Fitting a nanobody to a Maribellus cyclase

The site on this Maribellus cyclase posed a mixed chemical problem. Greasy side chains from helices and strands lay beside charged residues and exposed backbone, so a binder had to cover nonpolar surface without stranding polar groups. Structures and changes in binding were all computed, and none was measured.

The target sequence was: MIASFVKHKVDNFEAWKKVYEEFSKVRKEKGVIGASVLQEISDPETVIVVHEFDNLDVASRFFESEELKNAMKNAGVQGQPEIWIGNVKERTPF

The starting nanobody was: QVQLQESGGGLVQAGGSLRLSCAASGRTLEVLAYGWFRQAPGKEREFVAAINVFFGETYDADSVKGRFAISRDNAKNTVYLQMNSLKPEDTAVYYCAAALIARGLSRPEEYDYWGQGTQVTVSS

Structure prediction before any mutation:
Amino acid sequence: MIASFVKHKVDNFEAWKKVYEEFSKVRKEKGVIGASVLQEISDPETVIVVHEFDNLDVASRFFESEELKNAMKNAGVQGQPEIWIGNVKERTPF
Amino acid sequence: QVQLQESGGGLVQAGGSLRLSCAASGRTLEVLAYGWFRQAPGKEREFVAAINVFFGETYDADSVKGRFAISRDNAKNTVYLQMNSLKPEDTAVYYCAAALIARGLSRPEEYDYWGQGTQVTVSS
Repeated sequence: MIASFVKHKVDNFEAWKKVYEEFSKVRKEKGVIGASVLQEISDPETVIVVHEFDNLDVASRFFESEELKNAMKNAGVQGQPEIWIGNVKERTPF
Repeated sequence: QVQLQESGGGLVQAGGSLRLSCAASGRTLEVLAYGWFRQAPGKEREFVAAINVFFGETYDADSVKGRFAISRDNAKNTVYLQMNSLKPEDTAVYYCAAALIARGLSRPEEYDYWGQGTQVTVSS
């Protein structure tokens, strides 16, 4: 399992979140199997999106997709996103 | 363990064009960004352009904006720098770089792998 972390500056969090929610079906179809949305505590217009995928190839295809590029453009993302990706080795719900 | 090999450098007249190539091999699926940097004699390594692998977004230094364009061919694991309207001040060794974390792409310290460089010389 792969997790990606993408940090964006956005024009407006609520406007971004609306577009993100509208993209839910496409995320499922493109192989996203888990998602979390974090708003940075010190900056309401900084968002961290966590997506989970079965493997790196699925993640790569999702991020290179035209549908995602269009959604991000419509969502008011600014500047250079920061991106991390890693293997999920442990997840503890407690 | 990414290897980068630049090509396409050479001598060109002012106002001319060149296209640099950077062939990436090894663990390229782990690369999240590619960049081009240049270093003129007696100067520090300078940011030229970068591309974010996931979103395909490009970033250019102000000194080359409108003249240079970075692009990537996913199928060939190759990154390009199209250089147009070349000036004598563009004379430098051009380096390709790859980053495992896509952040601060204008900063050379954020890049994990580097090519050996290719010389570009622009004569007046």

Numbering ran sequentially along each chain, with no antibody scheme. Each candidate was made from the template, the best design up to then, and compared with it. Edited residues were always the binder's, and the residues they touched were the target's.

The first candidate was L32V+L105R. In CDR1, L32 had rested on the target strand at I83, W84 and I85, while L105 in CDR3 had grazed Q80. Applied to the template, the pair was predicted to disfavor binding. No reliable pose emerged. Valine may have fallen short of the strand, though the new charge could also have been responsible.

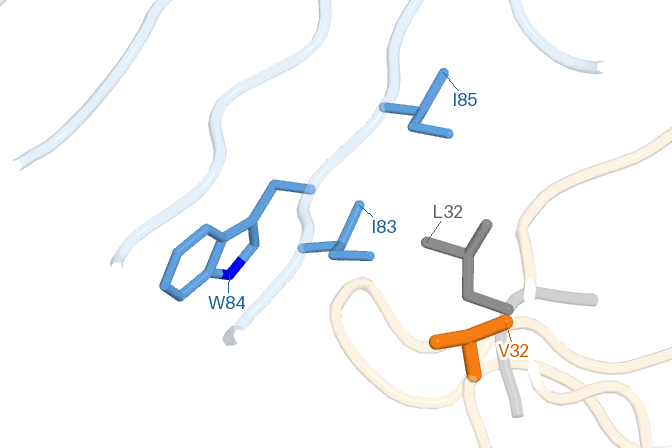
L32V beside target I83, W84 and I85, with the old side chain gray, the new one orange and target residues blue. The close-ups each come from a single predicted structure, whose polar contacts are dashed; the description keeps to bonds found in a majority of the models.

N52Y+F55W changed CDR2, where N52 had brushed P81 and I83, and F55 had lain among V6, H8, F63, M72, P81 and I83. Bearing these edits, the binder was predicted to bind more strongly, and it became the template. Y52 covered Q80, P81 and I83 and hydrogen-bonded to the P81 backbone. W55 traded V6, H8 and F63 for L68 and K69. The larger rings plausibly buried more surface, but their contributions could not be separated.

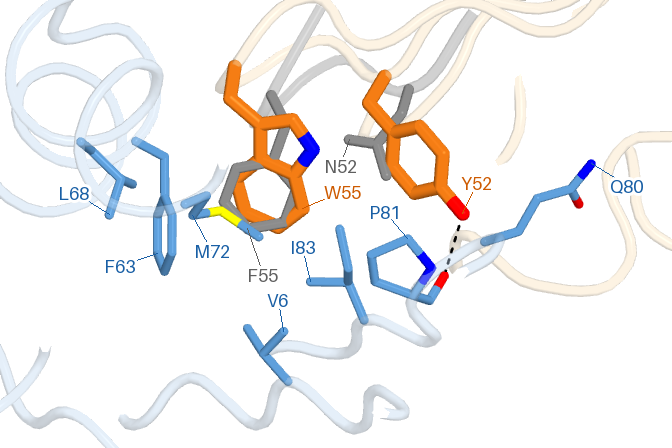
F55W and N52Y among target V6, F63, L68, M72, Q80, P81 and I83.

E57H replaced a CDR2 glutamate that had no stable partner on the target. After this edit, the binder was expected to bind more loosely. The model could not place it reliably, and no contact of the old residue explained why.

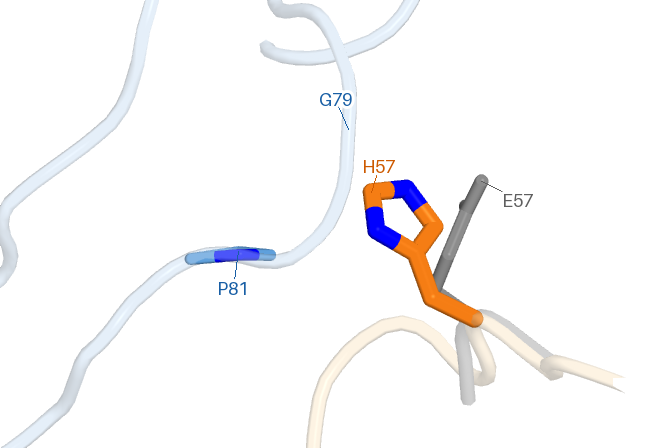
E57H near target G79 and P81.

Y59T removed a CDR2 ring that had leaned on Q80 and hydrogen-bonded to the G79 backbone. It made the binder, by prediction, far looser than the template. The pose became uncertain, suggesting that this version of the loop relied on the tyrosine's hold.

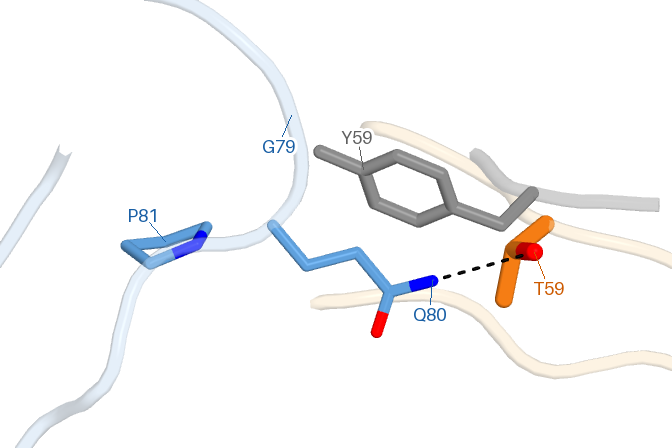
Y59T near target G79, Q80 and P81.

In L29I+Y52K, L29 of CDR1 had touched the helix residue L56, and Y52 had covered Q80, P81 and I83. The pair was computed to disfavor binding strongly, and no dependable pose was found. Burying a lysine on that largely nonpolar patch may have been costly, although the isoleucine was not tested separately.

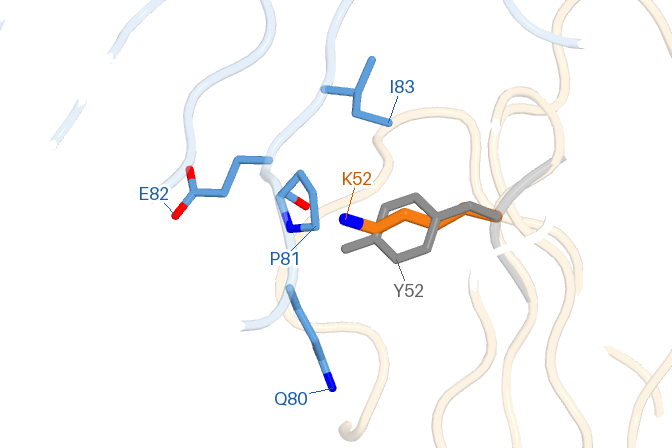
Y52K, laid onto the earlier design's pose, with target Q80, P81, E82 and I83.

L29F+L32F+F54L+Y59Q altered four contacts together. L29 had met L56, L32 the I83 to I85 stretch, F54 the residues S60, F63 and I85, and Y59 the G79 and Q80 loop. Bearing these edits, the binder was predicted to bind much less strongly. It had no trustworthy pose. Crowding in CDR1 and the loss of two CDR2 rings were both possible causes.

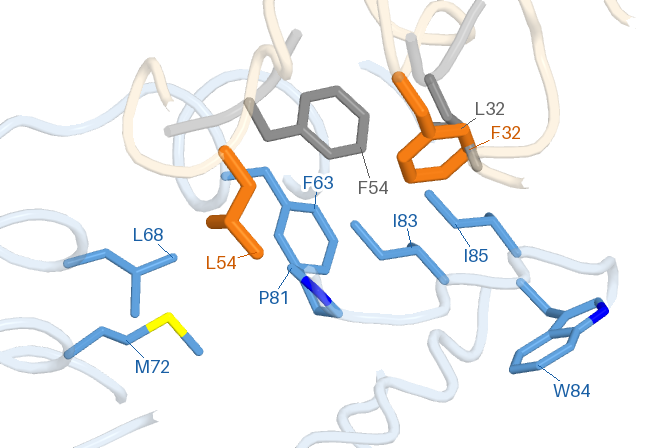
F54L and L32F with target F63, L68, M72, P81, I83, W84 and I85.

Next came L29R+Y52V+A102M+L105T. L29 had touched L56, Y52 the patch around P81, and L105 the edge of Q80, while A102 in CDR3 had sat against I83 and paired with it backbone to backbone. After these edits, the modelled binding was looser, with no settled pose. Methionine might have crowded the backbone pairing, but no single edit could be blamed.

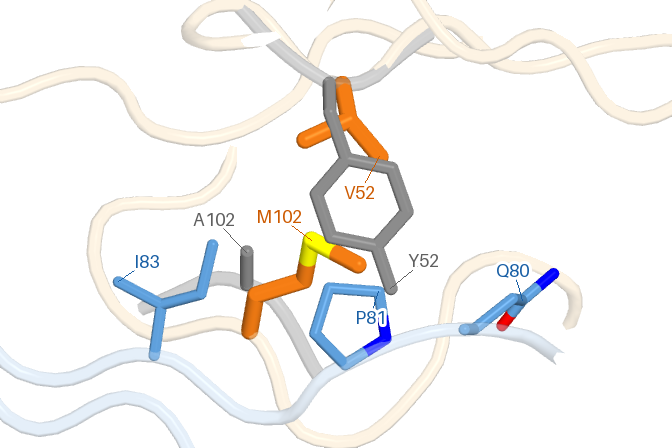
A102M and Y52V near target Q80, P81 and I83.

Y52N+F54Y+W55Q+E57H recast CDR2. Y52 had covered the P81 patch, F54 had touched S60, F63 and I85, W55 had spanned L68, K69, M72, P81 and I83, and E57 had lacked a steady partner. The set was predicted to make a tighter binder and became the template.

Y54 now filled the pocket formed by V6, F63, L68, M72, P81 and I83, much as F55 had at the start. Q55 lay against L68 and K69 and hydrogen-bonded to the backbone of F63, S65 and K69, with its own backbone bonding to that of F63. N52 kept a bond to the P81 backbone, and H57 touched P81. The loop had apparently reseated as a unit, which might explain why E57H, unfavorable alone, was accommodated here.

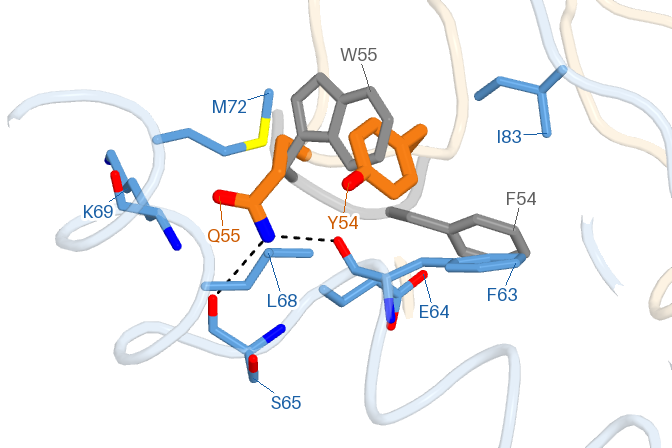
W55Q and F54Y with target F63, E64, S65, L68, K69, M72 and I83.

Y54F+Y59R took the hydroxyl from the pocket residue and replaced a ring that had rested on Q80. Applied to the template, the pair was roughly binding-neutral in the prediction and was not kept. F54 retained the pocket contacts and added H8, R59 only skimmed Q80, and the binder's R103 reached W84. The ring at 54 seemed to matter more than its hydroxyl.

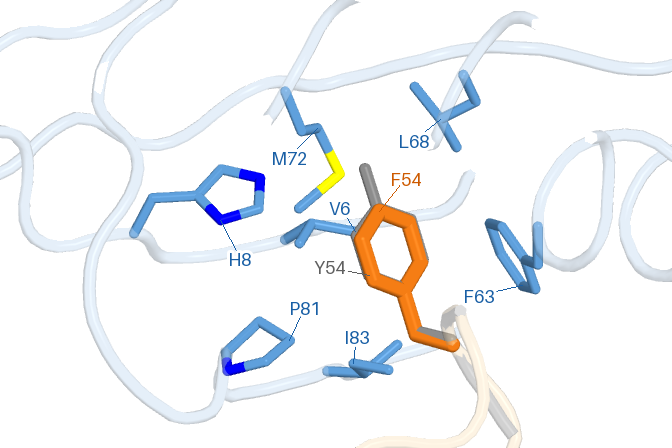
Y54F among target V6, H8, F63, L68, M72, P81 and I83.

Y54M put a flexible chain where the ring had filled the pocket. Bearing it, the binder was expected to bind less strongly. M54 reached V6, F63, M72 and I83 but missed L68 and P81. Although the binder's L29 gained D57, N52 lost its bond to P81 and Q55 its backbone pairing with F63. The ring had probably braced its neighbors as well as filling space.

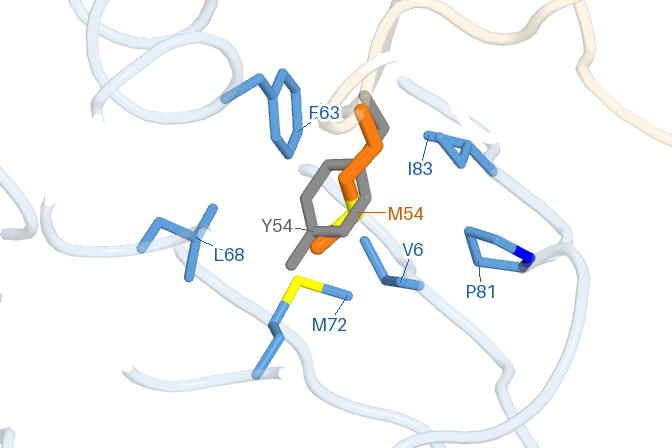
Y54M among target V6, F63, L68, M72, P81 and I83.

Y54L tried a branched aliphatic side chain in place of the same pocket-filling ring. After this edit, the binder was predicted to bind far more loosely. L54 kept every partner except L68, so contacts alone did not explain the size of the drop. Hydrophobicity seemed insufficient without a broad, flat face.

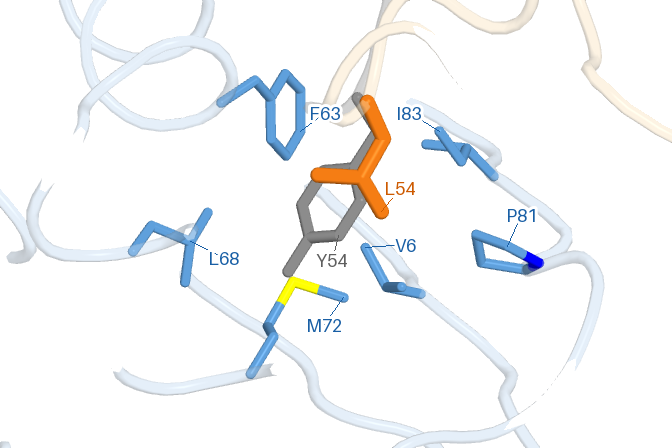
Y54L among target V6, F63, L68, M72, P81 and I83.

Y59T was tried again, in a template where Y59 touched Q80 but no longer bonded to G79. The edit made the binder tighter in the model and was carried forward. T59 hydrogen-bonded to Q80. With the loop reseated, the tyrosine presumably had less to offer, and a short polar side chain sufficed. The same edit had thus gone opposite ways in different surroundings.

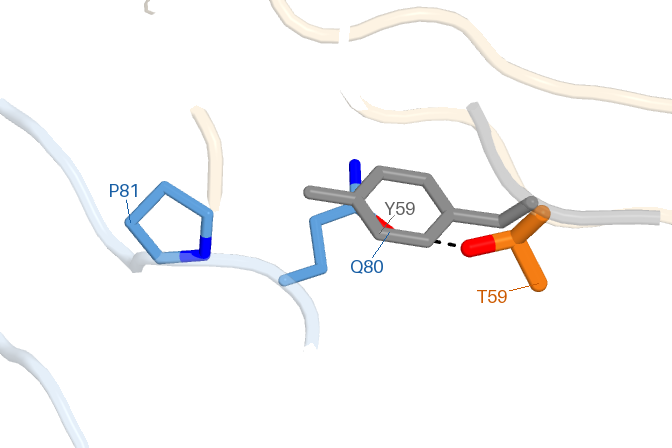
Y59T beside target Q80 and P81.

H57Y enlarged a ring that had lain on Q80 and P81. Applied to the template, it was predicted to favor binding and was kept. Y57 held both contacts and extended to M72, probably covering more nonpolar surface between the target's loop and helix.

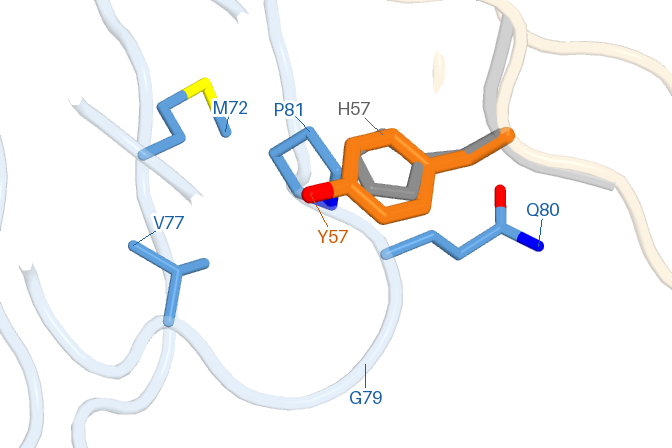
H57Y with target M72, V77, G79, Q80 and P81.

Y54F+Q55F changed both the pocket ring and the glutamine that had bonded to the backbone of F63, S65 and K69. Bearing these edits, the binder was computed to bind much less strongly, and no credible pose remained. F54 had been tolerated earlier, so suspicion fell on F55 or on the combination, which left neither side chain able to hydrogen-bond.

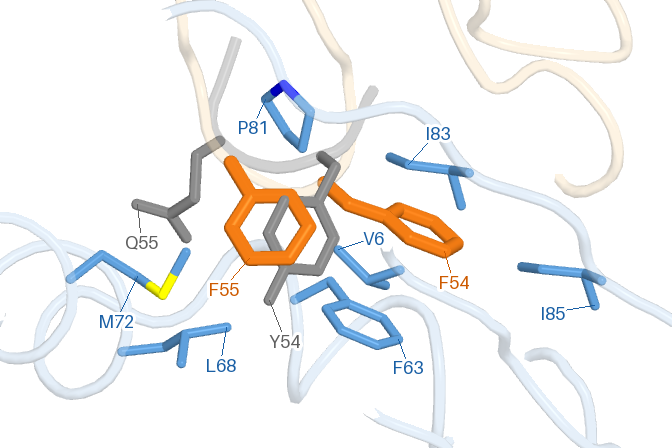
Q55F and Y54F with target V6, F63, L68, M72, P81, I83 and I85.

I101P altered a CDR3 residue that had rested on W84. After the edit, predicted binding was looser. P101 still touched W84, and the binder's Y54 gained H8, so the contacts offered no explanation. Proline may have strained the backbone next to the binder's A102, which had paired with I83.

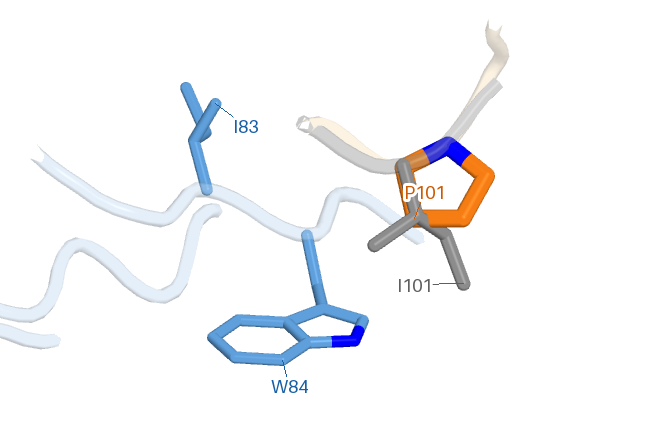
I101P beside target I83 and W84.

In Q55Y+R103K, Q55 had bonded to the target backbone while lying on L68 and K69, and R103 in CDR3 had formed a salt bridge with E82. The pair was predicted to make the binder tighter, and it became the template. Y55 kept the backbone pairing with F63 and covered L68, K69 and M72, while the binder's Y54 gained H8. K103 touched E82 without the salt bridge. Added packing may have outweighed the lost polar bonds, though neither edit was isolated. The contrast with the F55 candidate hinted that a hydroxyl helped at 54 or 55, but the contacts did not show how.

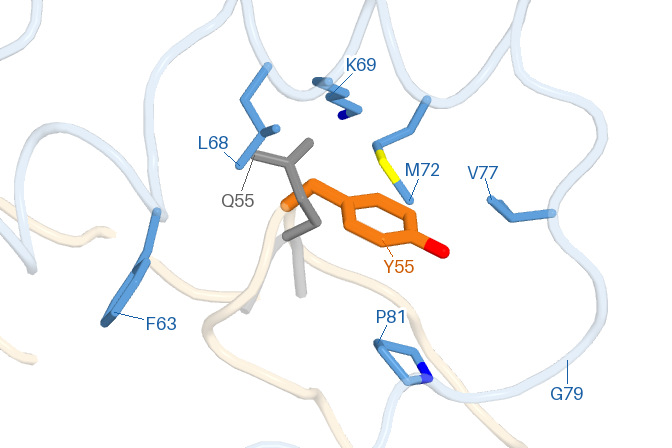
Q55Y with target F63, L68, K69, M72, V77, G79 and P81.

Y54N placed a small amide where the ring had touched V6, H8, F63, L68, P81 and I83. Applied to the template, it was predicted to disfavor binding strongly. N54 reached only F63 and I83. The binder's N52 and A102 gained packing on P81 and I83, respectively, but its framework residue N74 lost a hydrogen bond to E64. The pocket was probably left underfilled.

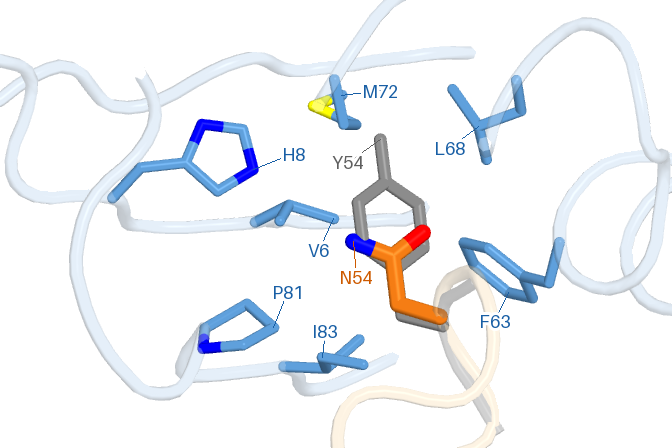
Y54N among target V6, H8, F63, L68, M72, P81 and I83.

The best design overall was therefore the Q55Y+R103K candidate, which differed from the start by F54Y+F55Y+E57Y+Y59T+R103K. It had a confidently modelled interface and was predicted to bind far better than the starting nanobody.

Its sequence was: QVQLQESGGGLVQAGGSLRLSCAASGRTLEVLAYGWFRQAPGKEREFVAAINVYYGYTTDADSVKGRFAISRDNAKNTVYLQMNSLKPEDTAVYYCAAALIAKGLSRPEEYDYWGQGTQVTVSS

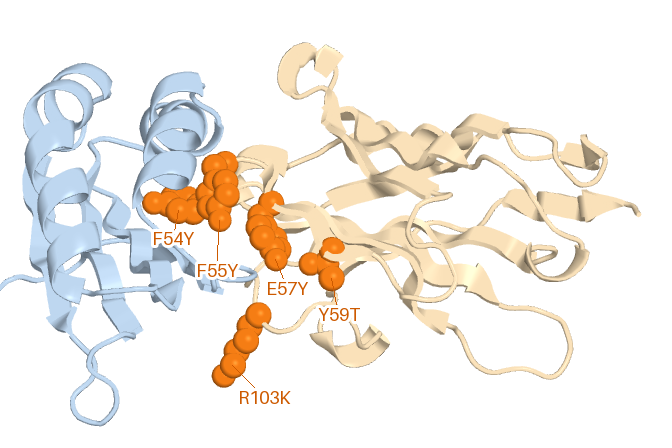
The final complex, with the target pale blue, the binder pale orange and side chains that differ from the start as orange spheres.

Above all, the predictions favored an aromatic ring at binder position 54, in the target pocket lined by V6, H8, F63, L68, P81 and I83. Around it they favored tyrosine at 55 against L68, K69 and M72, tyrosine at 57 over Q80 and P81, and asparagine at 52 bonded to the P81 backbone. Threonine at 59 was preferred only once CDR2 had reseated, and its bond to Q80 was absent from the final model.

The favored designs also kept L29 on target L56, L32 and I101 on the strand around W84, and A102 paired with the I83 backbone. A basic residue at 103 lay against E82, and framework R72 and N74 held target E64. The predictions argued against aliphatic or small polar residues at 54, phenylalanines at both 54 and 55 in the reseated loop, and proline at 101. They also warned against assuming that an edit would behave the same way after its neighbors had changed.